Student: The target is an HTH merR-type domain-containing protein from Actinomycetes: MCGYVSGVPPKYVPTGEAAREIGVGRATLARWWSDGLVKPALVTAGGHARWDVDDLKRQLAERPRASGG

The starting binder is a nanobody, numbered sequentially along its chain: QVQLVETGGGLVQPGGSLRLSCAASGFTPGIVLMGWARQVPGKGLEWVSYILISGSAEYQDSVKGRFTISRDNAKSTVYLQMNSLKPEDTAVYYCATLSYDDAVNDLIASWGQGTQVTVSS

In silico complex, binder last:
Amino acid sequence: MCGYVSGVPPKYVPTGEAAREIGVGRATLARWWSDGLVKPALVTAGGHARWDVDDLKRQLAERPRASGG
Amino acid sequence: QVQLVETGGGLVQPGGSLRLSCAASGFTPGIVLMGWARQVPGKGLEWVSYILISGSAEYQDSVKGRFTISRDNAKSTVYLQMNSLKPEDTAVYYCATLSYDDAVNDLIASWGQGTQVTVSS
């Protein structure tokens, strides 16, 4: 895979970019991960989260269903 | 506490259109997501569509291309435009929000009272 190949998107982005995509601060998303409210797609060997933004959106959308209904 | 008021339901013939509105008011310190779920008679609750604070919108496959979610930031209001309605869209439609309350470090759901949509000949 080449990082710029159109049509095969790199779906994993750093925490700051994922936060921006959903409209929150980076520190907020990092805290959500730390507290187990959301899960990144993977964590690098250096401990940096990488996010699938579509999956993150699904996790958020599922929380109202899980908690009340 | 977020307070949600839904309007716009009613009876419509197949192929018709309705526009649902949901106004959020009260204490709203961190709405992350707003959207619509529906309760089909005798069945469980299912997500229909949602929109994130960023403006990103998602749809259940069965409504994609027929329903459009939108948000009016100035009024803290979300809309669901429902076109090409089918009898299987008959349900109680609930507005829902997900908010982050940083005082308790948790994501909190809120629900409206529901509005009936009936699609029948």

What is the site like?

Tutor: It is mostly helical, with adjoining loops, and mixes charged and hydrophobic residues. All structures and outcomes here are computed, not measured. The starting nanobody has no reliable pose, so its contacts are unknown.

Student: Does S54I, in the binder's CDR2, improve binding, or is it a liability?

Tutor: It's a predicted liability. Replacing the hydroxyl with a branched hydrocarbon leaves the pose uncertain, so contacts offer no explanation.

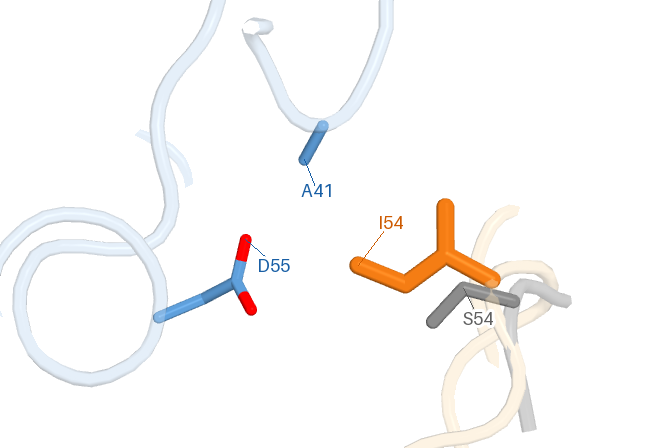
S54I near target A41 and D55, with the old binder overlaid on the new pose, the old side chain gray, the new orange and target residues blue. Each close-up shows one of several predicted models, with close polar atoms joined by dashes; the discussion ignores those that don't recur across predictions.

Student: Does V32F, in CDR1, strengthen or weaken the complex?

Tutor: It weakens it in the prediction. The added ring brings no dependable pose.

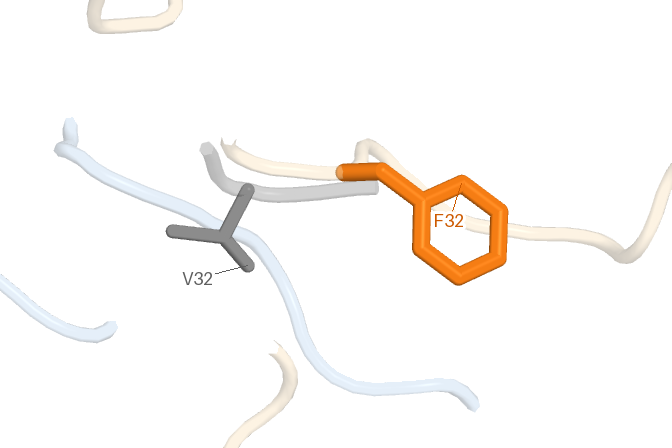
V32F, old binder overlaid, with no target residue close enough to draw.

Student: Rate L52R, in CDR2, as positive, negative or null for affinity.

Tutor: Negative, most likely. With this added charge, the modelled placement remains unresolved.

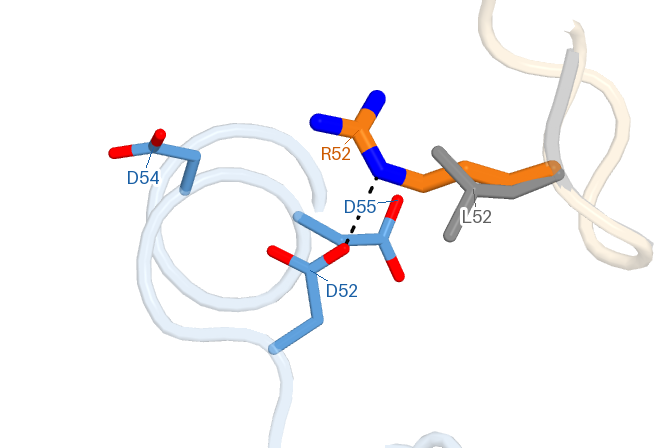
L52R, old binder overlaid, near target D52, D54 and D55.

Student: Is I53W, next door, an improvement or a liability?

Tutor: A predicted liability. The bulkier residue yields no trustworthy contacts to interpret.

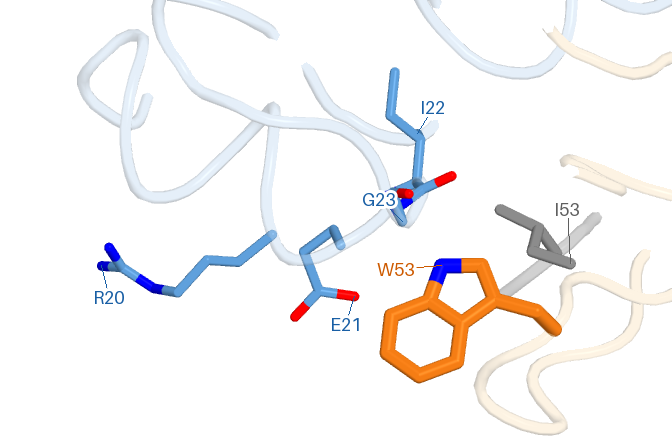
I53W near target R20, E21, I22 and G23.

Student: Do L52R and S54G together strengthen or weaken the complex?

Tutor: They are predicted to weaken it. Pairing arginine with flexible glycine still gives no settled pose.

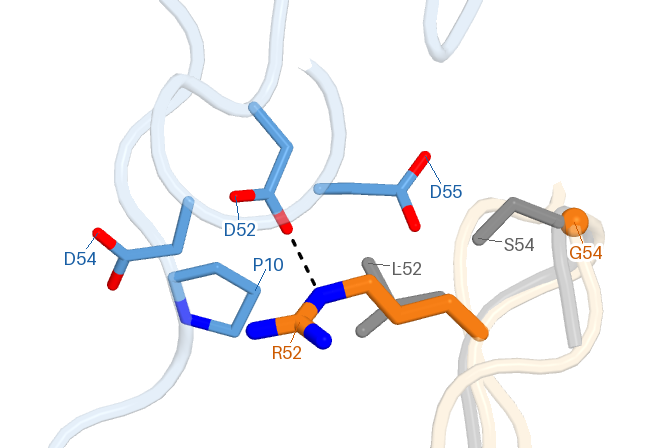
L52R and S54G, old binder overlaid, near target P10, D52, D54 and D55.

Student: How would you rate Y100L, in CDR3?

Tutor: Negative for predicted affinity. The pose stays too uncertain to say why, and the starting design remains the current lead.

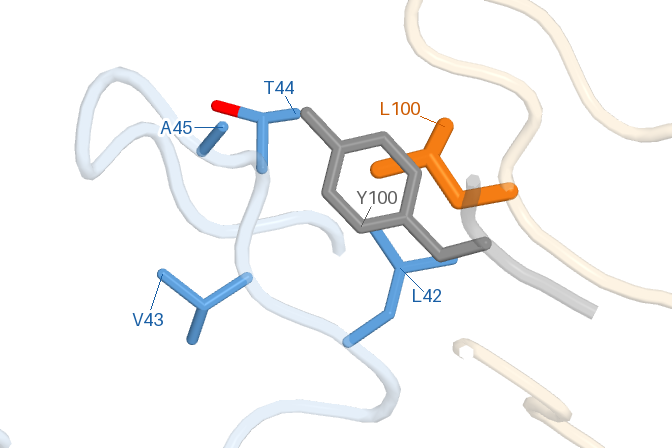
Y100L, old binder overlaid, near target L42, V43, T44 and A45.

Student: Does L107F, also in CDR3, help or hinder binding?

Tutor: It improves predicted binding, and a credible pose appears. F107 rests against target W32, L37, L60 and R63. Its broad ring probably fills this largely hydrophobic patch better than leucine can. This becomes the current lead.

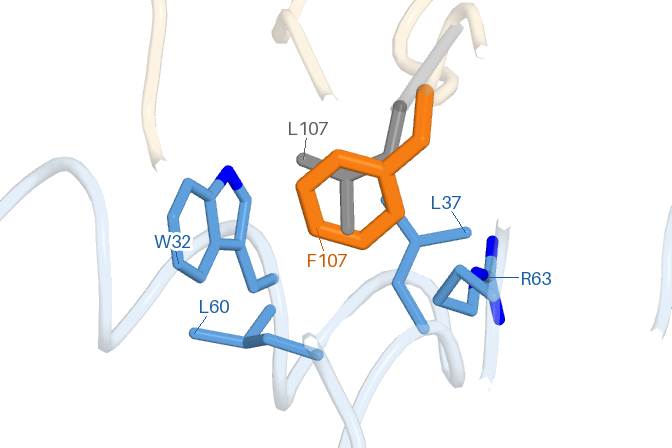
L107F with target W32, L37, L60 and R63.

Student: Binder L33, in CDR1, touches target L60 and A61, while binder N105, in CDR3, hydrogen-bonds to target R31. Do L33V and N105W strengthen or weaken the complex?

Tutor: They weaken it greatly in the model, and the pose becomes unreliable. Valine may fall short of the hydrophobic surface, or tryptophan may crowd a polar spot. This round cannot separate the two.

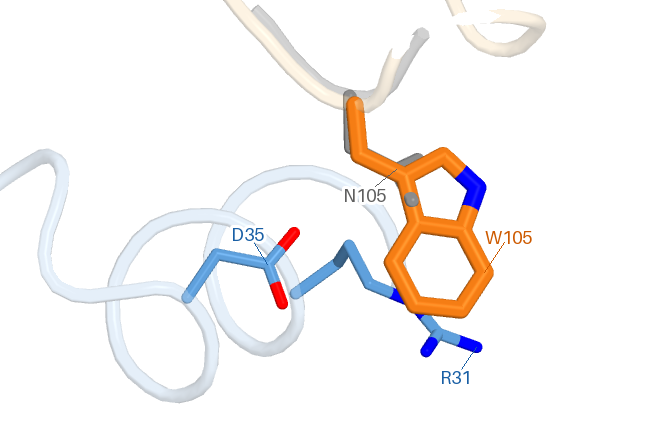
N105W with target R31 and D35.

Student: Binder S54 contacts target I22 and hydrogen-bonds to the backbones of target E21 and I22. Binder L98, in CDR3, lies against target L60, R63 and P64. Rate S54K with L98D.

Tutor: Strongly negative, by prediction, with no clear pose left. Aspartate may bury a charge against hydrocarbon, and lysine may disrupt serine's close fit. Either could be responsible.

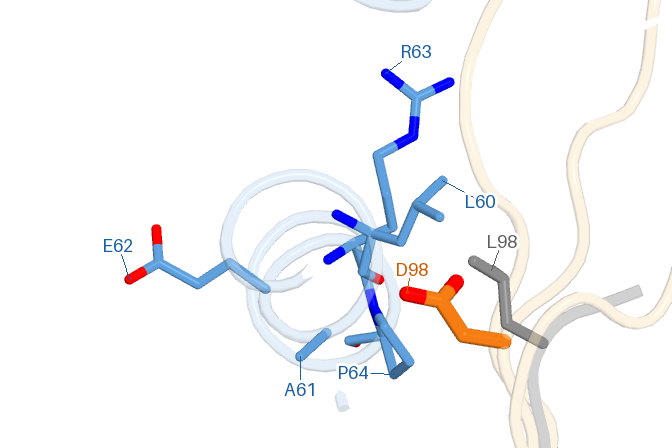
L98D, overlaid on the earlier pose, with target L60 through P64.

Student: Back to binder L33, on target L60 and A61, and binder N105, bonded to target R31. Are L33K and N105P an improvement or a liability?

Tutor: A severe predicted liability, and the pose again loses definition. Lysine puts charge at a hydrophobic contact, while proline removes the side-chain amide and constrains the loop. Their separate costs are unknown.

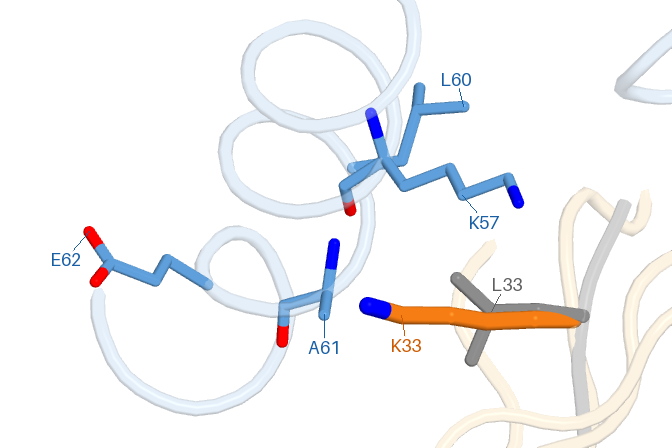
L33K, overlaid on the earlier pose, with target K57, L60, A61 and E62.

Student: Binder L52 now touches target I22 and K57. Does L52F strengthen or weaken the complex?

Tutor: It strengthens the modelled complex and joins the current lead. F52 keeps both neighbours and reaches target L60, suggesting that the ring covers more hydrophobic surface. Binder N105 gains a hydrogen bond to target D35, although binder S54 loses its backbone bond to target I22 and binder Y100 leaves target T28.

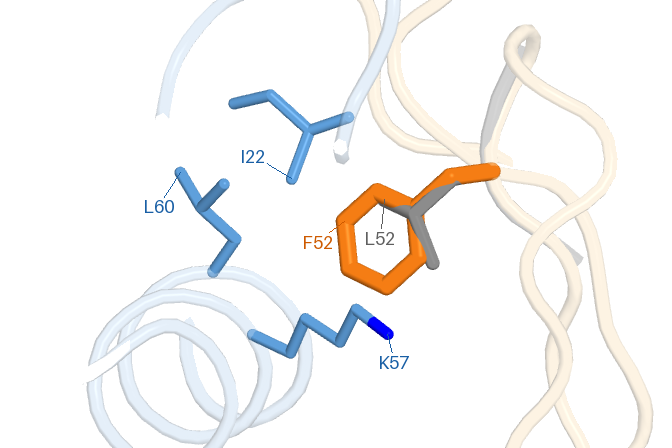
L52F with target I22, K57 and L60.

Student: Binder E58, in CDR2, lies against target K57 and forms a salt bridge with it, but is also near target D54. Rate E58L.

Tutor: Positive for predicted affinity, so it is carried forward. L58 nestles against target K57 and R58, and binder Y100 regains target T28. Lysine and arginine have hydrocarbon stems that suit leucine. That packing, plus relief from repulsion by target D54, plausibly outweighs the lost bridge.

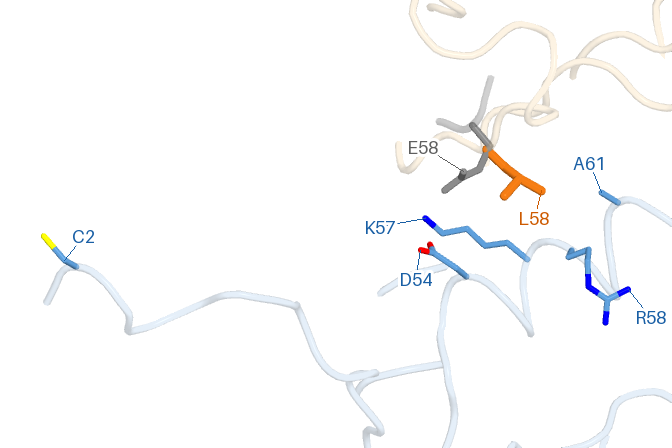
E58L with target D54, K57, R58 and A61.

Student: Binder I53 touches target G23, and binder A109, in CDR3, touches target P64. Do I53K and A109S improve binding, or are they a liability?

Tutor: They improve predicted binding, and both enter the current lead. The old contacts persist, and binder K53 and S54 each gain a backbone-to-backbone hydrogen bond with target I22. Binder Y100 loses target T28, and binder N105 its bond to target D35. A better-seated CDR2 may explain the gain, but neither substitution can be credited alone.

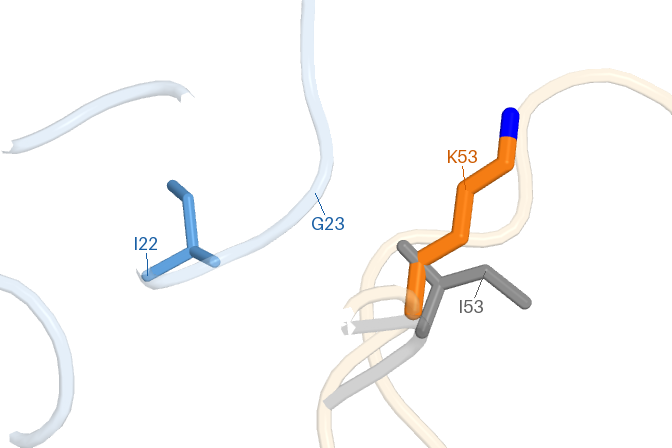
I53K with target I22 and G23.

Student: Binder D102, in CDR3, forms a salt bridge with target R31. Does D102E strengthen or weaken the complex?

Tutor: It does neither in the prediction, so D102 stays. The longer glutamate only grazes target R31, while binder Y100 and N105 recover their contacts with target T28 and D35. Those gains may offset the bridge.

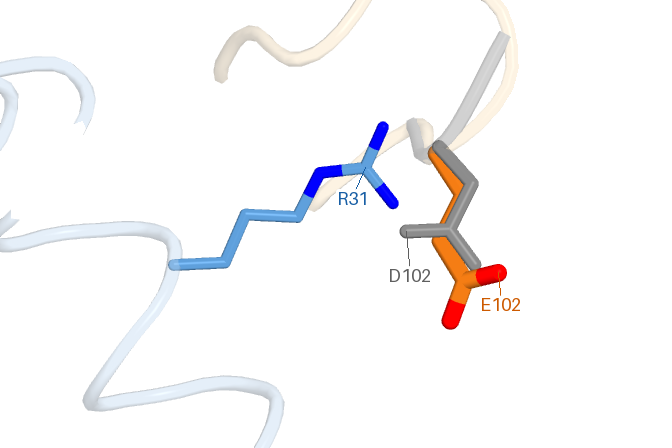
D102E with target R31.

Student: Binder Y50, in CDR2, rests on target A61. Rate Y50R.

Tutor: Markedly negative for computed affinity. R50 still touches target A61 and even hydrogen-bonds to its backbone, but the surroundings shift. Binder L33 moves from target L60 to A61, binder W47 moves from target A61 to P64, and binder K53 loses its bond to target I22. The tyrosine ring probably supports packing that one new hydrogen bond cannot replace.

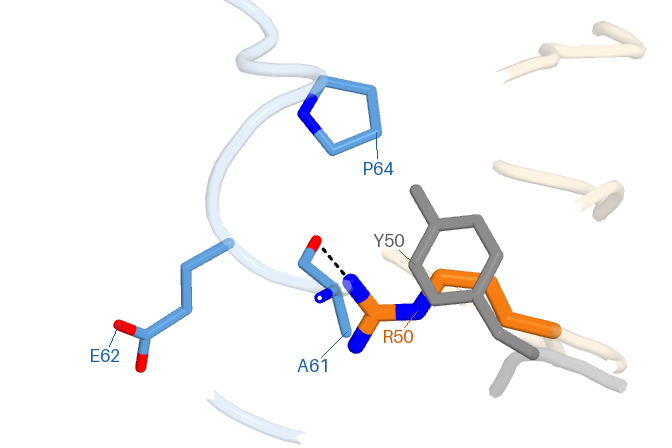
Y50R with target A61, E62 and P64.

Student: Binder V104, in CDR3, has no consistent target contact. Is V104T an improvement or a liability?

Tutor: Neither; it's predicted to be neutral and isn't kept. Threonine also makes no lasting contact, which may explain the tolerance. Binder Y100 regains target T28, while binder D106 loses its salt bridge to target R63.

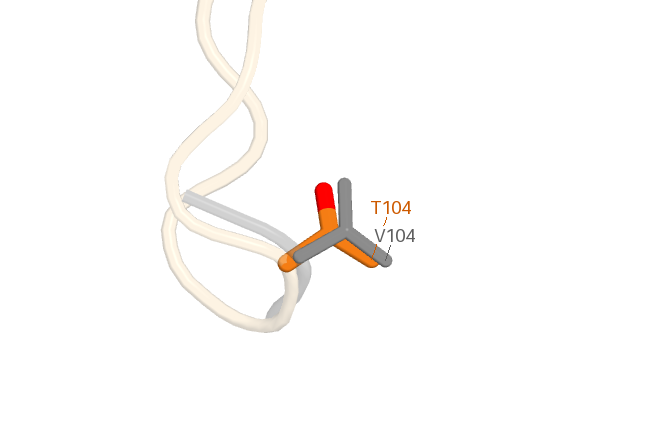
V104T, with no target residue close enough to draw.

Student: Binder F52 touches target I22, K57 and L60, and binder S54 bonds to the backbones of target E21 and I22. Do F52W and S54Q strengthen or weaken the complex?

Tutor: They sharply weaken the predicted complex. W52 keeps the same neighbours, but Q54 gives up serine's bonds and touches target G23 instead. Binder K53 also loses its bond to target I22. Glutamine may be too long here, or tryptophan may push the loop away.

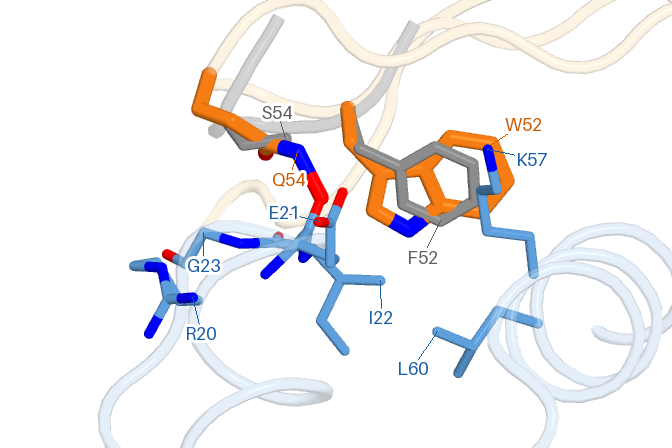
S54Q and F52W with target E21, I22, G23, K57 and L60.

Student: Binder L98 sits against target L60, R63 and P64. Rate L98M.

Tutor: Null, most likely, in the model, so leucine stays. Methionine touches the same residues, suggesting that either hydrophobic side chain fits.

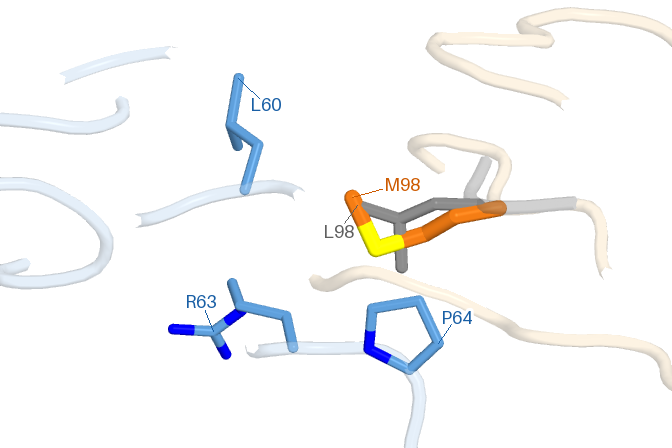
L98M with target L60, R63 and P64.

Student: Which design is best overall?

Tutor: The one carrying L52F, I53K, E58L, L107F and A109S. Its interface is confidently modelled, and its predicted binding is far better than the start's: QVQLVETGGGLVQPGGSLRLSCAASGFTPGIVLMGWARQVPGKGLEWVSYIFKSGSALYQDSVKGRFTISRDNAKSTVYLQMNSLKPEDTAVYYCATLSYDDAVNDFISSWGQGTQVTVSS

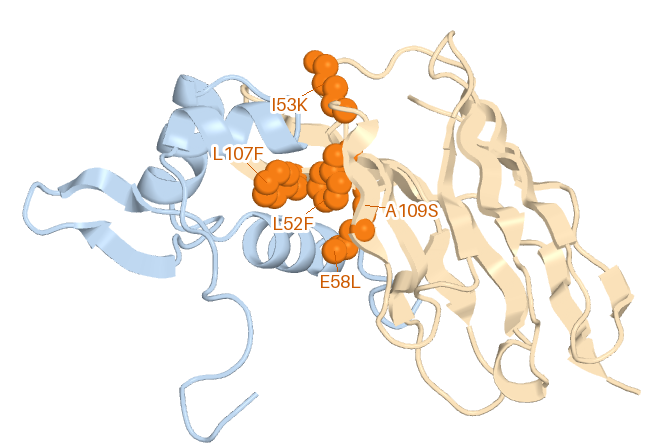
The final complex, with the target pale blue, the binder pale orange and side chains that differ from the start as orange spheres.

Student: What does this target want from a binder?

Tutor: The predictions favor hydrophobic coverage around target L60. On the binder, that means phenylalanine at 107 reaching target W32 and L37, phenylalanine at 52 reaching target I22, and leucine or methionine at 98 beside target P64. Binder Y50 and framework W47 cover target A61, with binder L33 alongside on target L60. At binder 58, leucine is preferred to glutamate against target K57 and R58.

They also favor keeping CDR2 close to the backbone of target E21 and I22, with lysine at binder 53 and a small serine at 54. Salt bridges join binder D61, D102 and D106 to target R58, R31 and R63 respectively, though the latter two each disappear in a variant without predicted cost.

The predictions argue against arginine at binder 50. Less certainly, because those substitutions came in pairs, they discourage charge at binder 33 or 98, long side chains at 54, and tryptophan or proline at 105.